The target is a PaaI family thioesterase from Pseudomonas. The site lies near its N-terminus, where a short helix runs into a loop beside a strand. The binder is an antibody Fv, with VH and VL each numbered sequentially.

Target sequence: MKDNLFWQIVAGLVPRPNAARLLGWNFISHELATREVKVQFDASESLTNPLGKIQGGMLTAMLDDCLGPAVYATLDTHEIALTVKLATTFVRPASPGNIMGIARMYRRRGAYCYAKGELRDGNDQTLVTASACYKVVSLASTGYRAT

Starting design: VH: QVQLVQSGAEVKKPGSSVKVSCKASGYTFNVKVDHWVRQAPGQGLEWIGYIWQSKGRIEYNQKFKDKATITADESTNTAYMELSSLRSEDTAVYYCARLQQNSHYWGQGTLVTVSS VL: DIQMTQSPSTLSASVGDRVTITCSASSSVDNLHWYQQKPGKAPKLLIYTADELASGVPARFSGSGSGTEFTLTISSLQPDDFATYYCHQINVYPSTFGQGTKVEVK

Folding the sequences together gives this model.
């Protein structure tokens, strides 16, 4: 039996998912009092559009990998969170390199969790903002197994 | 910055037990998973198990399940491993480690020598 | 249990040499790490998740591979690099190490 999958990844007990590896995802911190998660992305040039800027869809994927963790950090051992809605606002163009993700789960209503987050560049300037809704599902009734 | 400091070397007789401590300092991470690894003289590394302090979860390598008992005191940030019914083949250096996603911290090791 | 087999067990090399150490897994793994260990010291992380360089590790170290075959490379061996190297998987329990590769002065 595995505890919450997100914390197992942070603890190094299981590897990052393939999508997180592709985006260069690394865990930085979790603040218990504010429920804030910080993550970092080593964004490669393979994520760029023809103008050499990170494609908007890739930035949205990075946001899901900040917002999702902010929700996952609050979940029980056998729970996962599935993305229901992710609304993204692009503020500035993003270049390859080091990108900081910051997200917070601010509300839970039954099985639904709500989070806000943003991506920032190396100068601490906001690149993208987002809000999201996640549905919590129990894996214990599905027979989920780690490999 | 992060340090894992283990208790000192022990010389024990066959049939006795020993309890090794591992105290973490300089670290305030939410996820406290302490691994135990042994290295017999001239041998490689062998994983014994871990304890996830905040969750109370303990996992053992089945080879060591009847030999090792892993515990922790979260209030002092200290993990423990007790080895029972010691035999000469239990002579080894025993390490504690925190093997986070991209940062691994190891204690200095504790030599346990079992001789008559 | 996943068996991790390193090759070679011992390697004699000179400063400046390119050193290659391999690690073969009995079945597929994807959470593989490389460590350096010197006599009387604890292991030190070099490479995590097959190919990512740990903080503070010199760029002459690199890792590659996936599935069952993994490689640690030292592009130009330095005096500080004479040590024993281990691969380690934390993918399937029990977590297992390779038997080690000792890199020694030629």
């Amino acid at each position: 039996m595995k505890d919450n999958l997100f914390w197992q990844i942070v603890a190094g007990l299981v590897p990052r998912p393939n999508a997180a590896r592709l985006l260069g995802w690394n865990f930085i911190s979790h603040e218990l009092a504010t429920r804030e998660v910080k993550v970092q992305f080593d964004a490669s040039e393979s994520l760029t559009n023809p103008l050499g800027k990170i494609q908007g869809g890739m930035l949205t994927a990075m946001l899901d990998d900040c917002l999702g963790p902010a929700v996952y950090a609050t979940l029980d051992t056998h729970e996962i969170a599935l993305t229901v809605k992710l609304a993204t606002t692009f503020v500035r163009p993003a270049s390859p390199g080091n990108i900081m993700g910051i997200a917070r789960m601010y509300r839970r209503r039954g099985a639904y969790c709500y989070a806000k987050g943003e991506l920032r560049d190396g100068n601490d300037q906001t690149l993208v903002t987002a809000s999201a809704c996640y549905k919590v599902v129990s894996l214990a009734s599905t027979g989920y197994r780690a490999t | 910055q992060v340090q894992l400091v283990q208790s000192g070397a022990e010389v024990k007789k066959p049939g006795s037990s020993v309890k090794v401590s591992c105290k973490a300092s300089g670290y305030t991470f939410n996820v406290k998973v302490d691994h135990w690894v042994r290295q017999a003289p001239g041998q490689g590394l062998e994983w014994i198990g871990y304890i996830w302090q905040s969750k109370g979860r303990i996992e053992y390598n089945q080879k060591f399940k009847d030999k090792a008992t892993i515990t922790a005191d979260e209030s002092t940030n200290t993990a423990y491993m007790e080895l029972s019914s010691l035999r000469s083949e239990d002579t080894a250096v025993y390490y504690c480690a925190r093997l986070q996603q991209n940062s691994h911290y190891w204690g200095q090791g504790t030599l346990v020598t079992v001789s008559s | 249990d996943i068996q991790m087999t390193q090759s070679p067990s011992t390697l004699s090399a000179s400063v400046g040499d390119r050193v290659t150490i391999t690690c073969s897994a009995s079945s597929s793994v994807d959470n593989l790490h490389w460590y350096q260990q010197k006599p009387g010291k604890a292991p030190k992380l070099l490479i995590y998740t097959a190919d990512e360089l740990a903080s503070g590790v010199p760029a002459r170290f690199s890792g590659s591979g996936s599935g069952t075959e993994f490689t640690l490379t030292i592009s130009s061996l330095q005096p500080d690099d004479f040590a024993t190297y281990y691969c380690h998987q934390i993918n399937v329990y029990p977590s297992t190490f390779g038997q080690g590769t000792k890199v020694e002065v030629k």

All structures and changes in binding described here are predicted, not measured. Each variant is built on and compared with the best design so far, called the template.

## VL N31L and Y93I

This variant is predicted to bind about as strongly as the template, which is retained. VL N31 hydrogen-bonds to the backbone of target G12 and rests on P15. Leucine cannot make that bond but lies against target L13, V14 and P15, so nonpolar contact may compensate. VL Y93 only grazes target L13, and isoleucine has no lasting contact.

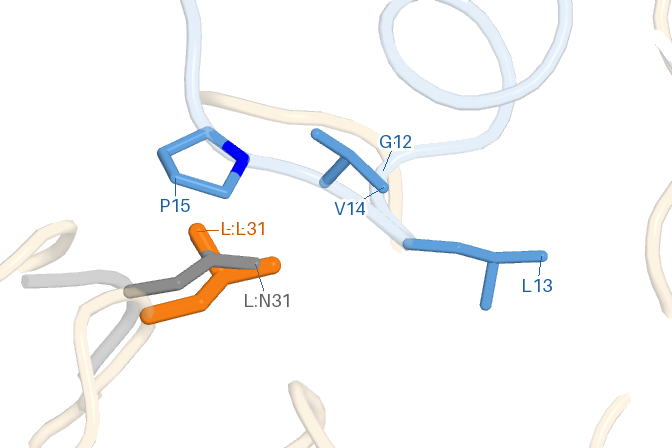
VL N31L beside target G12, L13, V14 and P15, with the old side chain gray, the new one orange and the target blue. Dashes in these pictures mark polar contacts in a single prediction; the text follows the consensus of the predictions, so the two can differ.

## VL T49I and V92I

The predicted effect of this pair is a large reduction in binding, and the template stays. VL T49 hydrogen-bonds to target R16 and, through its backbone, to R21, while VL V92 has no stable contact. The variant cannot be placed reliably on the target. Losing the threonine hydroxyl is a plausible cause, though the replacements are not separated.

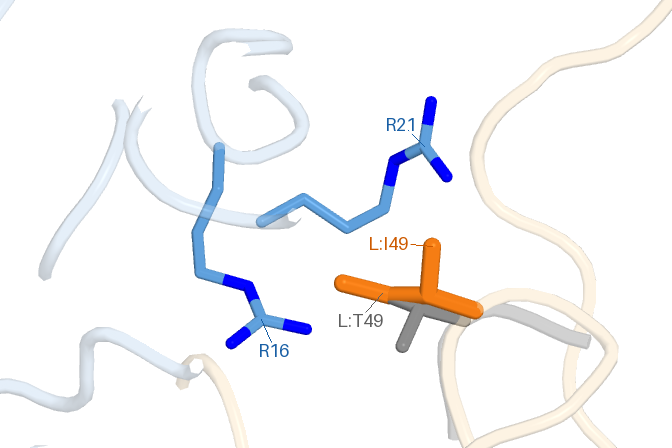
VL T49I with target R16 and R21.

## VH L99N and VL I90W

For this variant, the computed strength of binding shrinks, so it is dropped. Both original residues sit at the fringe of target A11 to L13. VH N99 still skims A11, and VL W90 settles on L13, but VH F29 loses target V10 and F27. The bulky tryptophan may shift the fit.

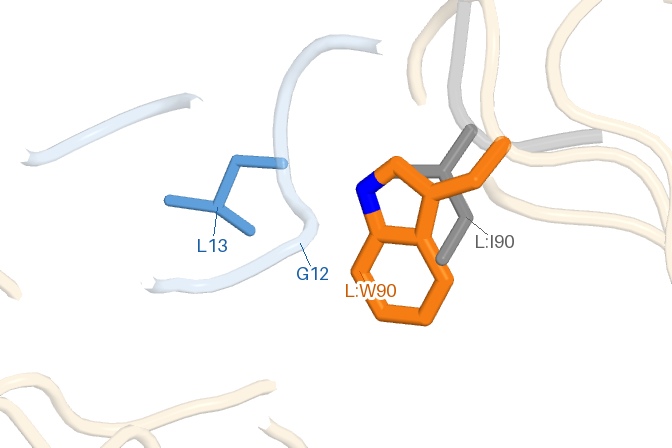
VL I90W with target G12 and L13.

## VL T49K

Engineered into the template, T49K greatly loosens predicted binding and is discarded. No dependable complex emerges, and this time a single replacement is responsible. A long, positive lysine probably fits poorly where the small threonine bonded to target R16 and R21, both themselves positive.

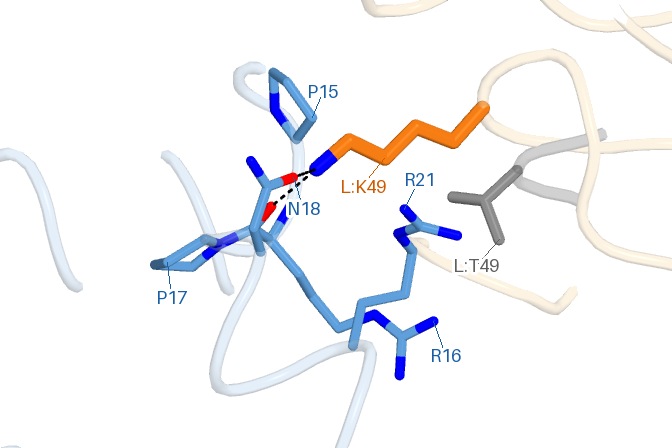
VL T49K near target P15, R16, P17, N18 and R21.

## VH N30H and VL D51T

With these replacements, predicted binding gets better, and both enter the template. VH residue 30 leaves target W7 to lie against S29 and hydrogen-bond to the backbone of target H30. VL T51 gives up the aspartate's salt bridge to target R21, while VH N102 gains contact with target N26. Neither replacement can be credited alone, but that salt bridge appears dispensable.

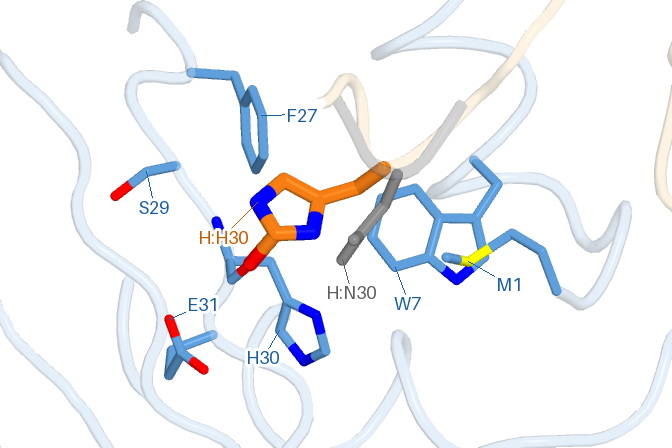
VH N30H among target M1, W7, F27, S29, H30 and E31.

## VH Q100G

The Q100G variant is predicted to bind more strongly and becomes the template. Glutamine and glycine alike only brush target V10, A11 and G12, so the gain seems indirect. Neighboring VH Q101 now presses on target I9 and W25, and VH F29 on V10, although VH V31 loses A11. Removing the side chain may give CDR-H3 the room or flexibility to settle closer.

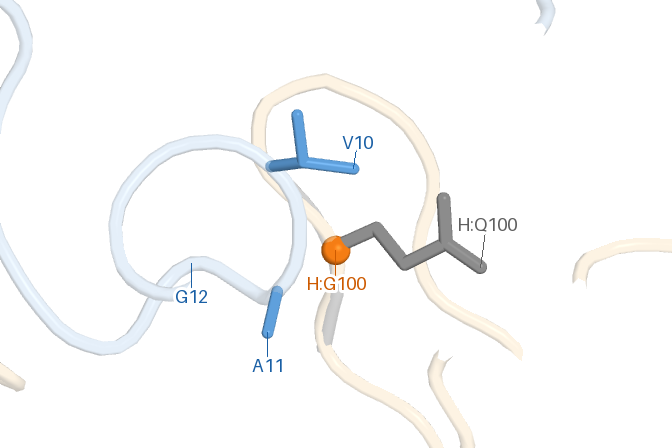
VH Q100G with target V10, A11 and G12.

## VL Y48M and Y93D

Judged against the template, the computed effect is a reduction in binding, and neither replacement is kept. In the template, framework residue VL Y48 hydrogen-bonds to target N26, and VL Y93 to the backbone of L13. Neither new residue holds a contact, suggesting that the tyrosines' reach and hydroxyl groups are useful.

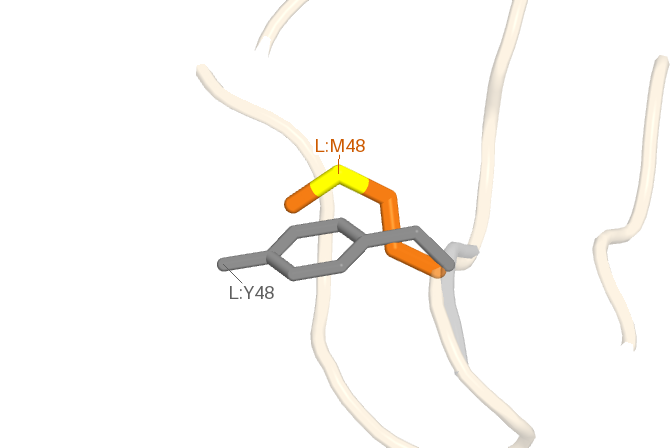
VL Y48M, with the old binder laid onto the new pose and no target residue close enough to draw.

## VH F29Q and N102F

Here the predicted strength of binding falls sharply, leaving the template unchanged. VH F29 nestles against target W7, V10 and F27, a hydrophobic patch that polar glutamine abandons. VH F102 still meets target N26 but lacks the asparagine's hydrogen bond to the F27 backbone. VH Q101 also loses its backbone bond with target V10.

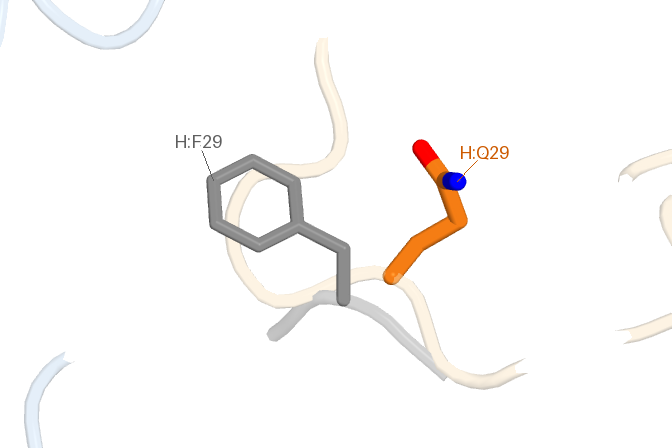
VH F29Q, with the old binder laid onto the new pose and no target residue near enough to show.

## VH H30K and VL E52Q

Introduced together, these replacements greatly loosen modelled binding and are set aside. VH residue 30 moves from target L32, its contact in this template, to W7. VL Q52 touches target N26 and turns an unfavorable approach to D42 into a hydrogen bond, but forfeits the glutamate's salt bridge with R16. That bridge may matter more than the repulsion, though the lysine could share the blame.

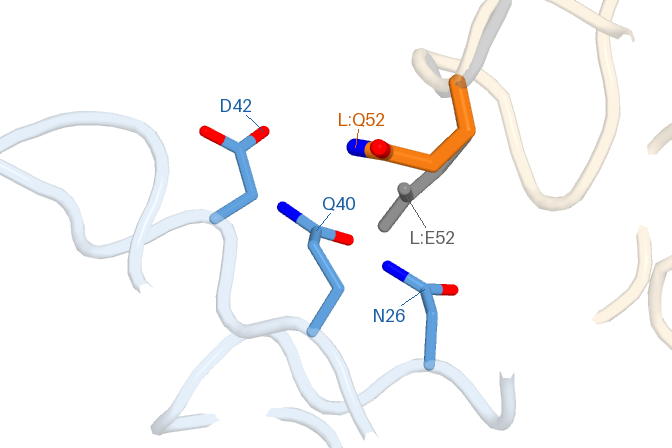
VL E52Q with target N26, Q40 and D42, the old binder laid onto the new pose.

## VH R57S

When it comes to R57S, predicted binding stays about where it was, as does the template. VH R57 pairs with target D3 in the starting design but has no persistent contact in this template. Serine touches target M1 and hydrogen-bonds to its backbone, perhaps gaining little because chain ends tend to be mobile.

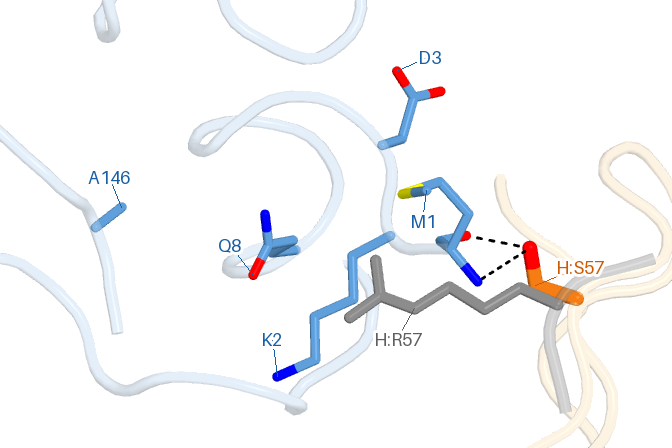
VH R57S near target M1, K2, D3, Q8 and A146.

## VH K55Y and G100F

This variant is expected to bind less strongly than the template and is not kept. VH K55 touches only target D3, whereas tyrosine lies along M1, K2 and D3 and hydrogen-bonds to their backbone. VH F100 presses on target A11, but VH Q101 loses both I9 and its backbone bond with V10. Bulk at position 100 may displace the loop, consistent with the glycine result.

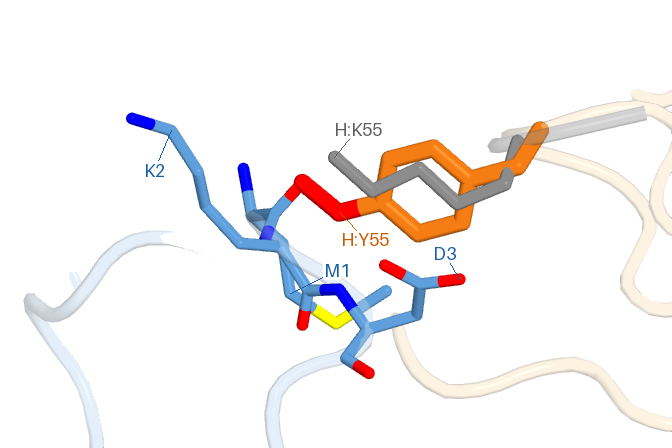
VH K55Y with target M1, K2 and D3.

## VH V31M and VL T49Y

The predicted effect is a large loss of binding, so the template stands. VH V31 rests on target W7, but methionine finds no stable partner. VL Y49 lies against target R16 without threonine's hydrogen bond and loses R21. VH F29 also slips off target V10 and F27. Either replacement could contribute, though every larger residue tried at VL 49 accompanies a steep predicted decline.

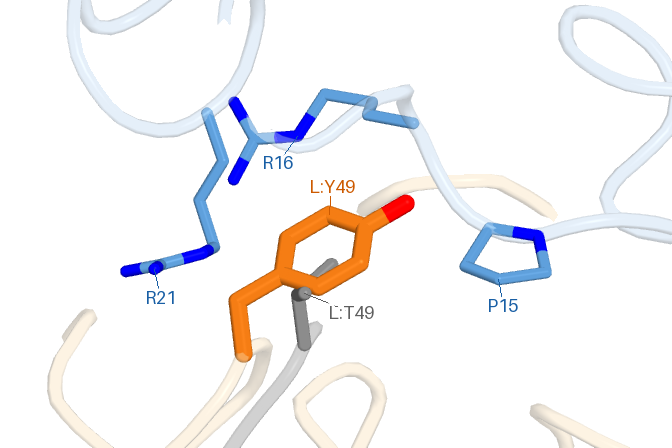
VL T49Y with target P15, R16 and R21.

## VH H30S and K55T

For this pair, the computed strength of binding grows, and both are carried forward. VH S30 gives up the histidine's contact with target L32, while VH T55 touches D3 as lysine did. Nearby, VH V31 gains target V10 and A11, and VH F29 trades V10 for M1. Smaller side chains may help their neighbors fit, but the contacts do not clearly explain the gain.

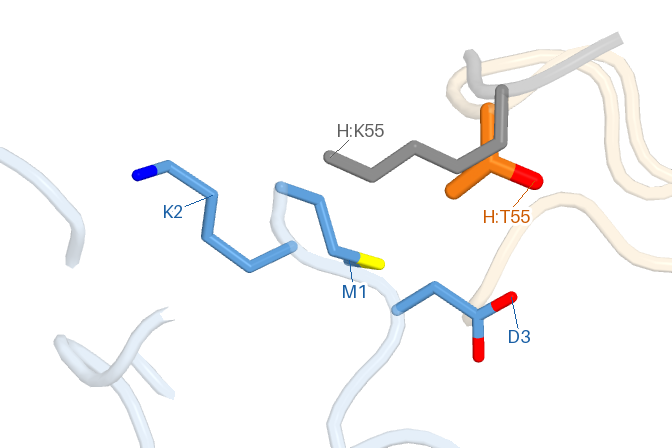
VH K55T with target M1, K2 and D3.

## VH Y50F and VL N91H

Added to the template, these replacements roughly preserve predicted binding and are not adopted. VH F50 covers target L13 just as tyrosine does, suggesting that the ring matters more than the hydroxyl. VL H91 meets target P15 more fully than asparagine, without evident benefit.

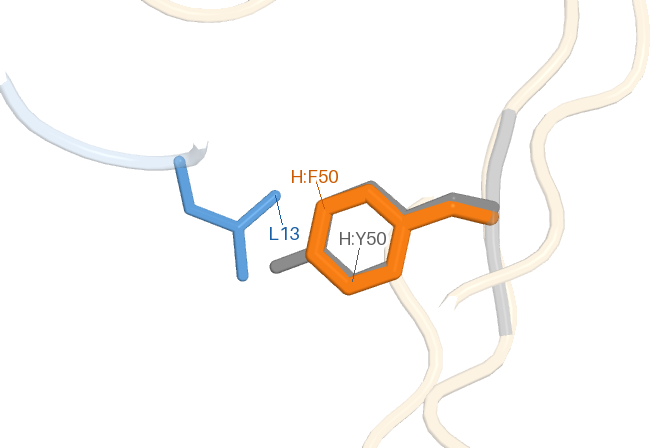
VH Y50F with target L13.

## VH V33Y and L99F

With these two, predicted binding gets much worse, and the template remains. VH V33 sits against target A11 and L13, and VH L99 skims A11 and G12. The variant yields no trustworthy complex, possibly because two aromatic rings crowd the same short stretch of target.

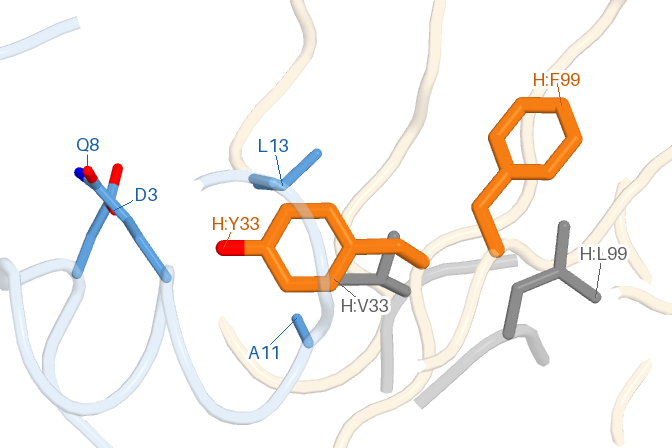
VH V33Y and L99F near target D3, Q8, A11 and L13.

## What this target wants

The overall best design carries VH N30S, K55T and Q100G with VL D51T. It has a confidently modelled interface and is predicted to bind far better than the starting design.

Final design: VH: QVQLVQSGAEVKKPGSSVKVSCKASGYTFSVKVDHWVRQAPGQGLEWIGYIWQSTGRIEYNQKFKDKATITADESTNTAYMELSSLRSEDTAVYYCARLGQNSHYWGQGTLVTVSS VL: DIQMTQSPSTLSASVGDRVTITCSASSSVDNLHWYQQKPGKAPKLLIYTATELASGVPARFSGSGSGTEFTLTISSLQPDDFATYYCHQINVYPSTFGQGTKVEVK

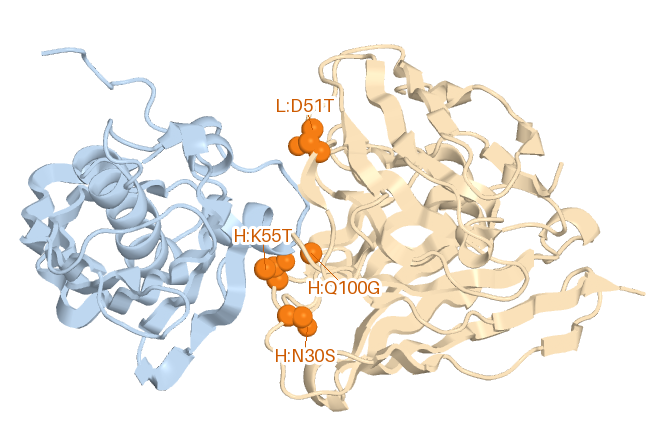
The final complex, with the target pale blue, the binder pale orange and side chains that differ from the start as orange spheres.

The predictions favor hydrophobic cover for target W7, V10, A11, L13 and F27, supplied by aromatic rings at VH 29, 50 and 52 and compact valines at VH 31 and 33. Around it they favor polar partners: VH Q101 and N102 for the target backbone at V10 and F27, VL Y48 for N26, VL Y93 for the L13 backbone, and small VL T49 with acidic VL E52 for R16.

They also favor glycine at VH 100 and small polar residues at VH 30, VH 55 and VL 51, although only the glycine is tested alone. Avoid large or positive side chains at VL 49, added bulk facing target A11 to L13, and a polar replacement for VH F29. Extra contacts at the target's N-terminal tip bring no clear predicted reward by themselves.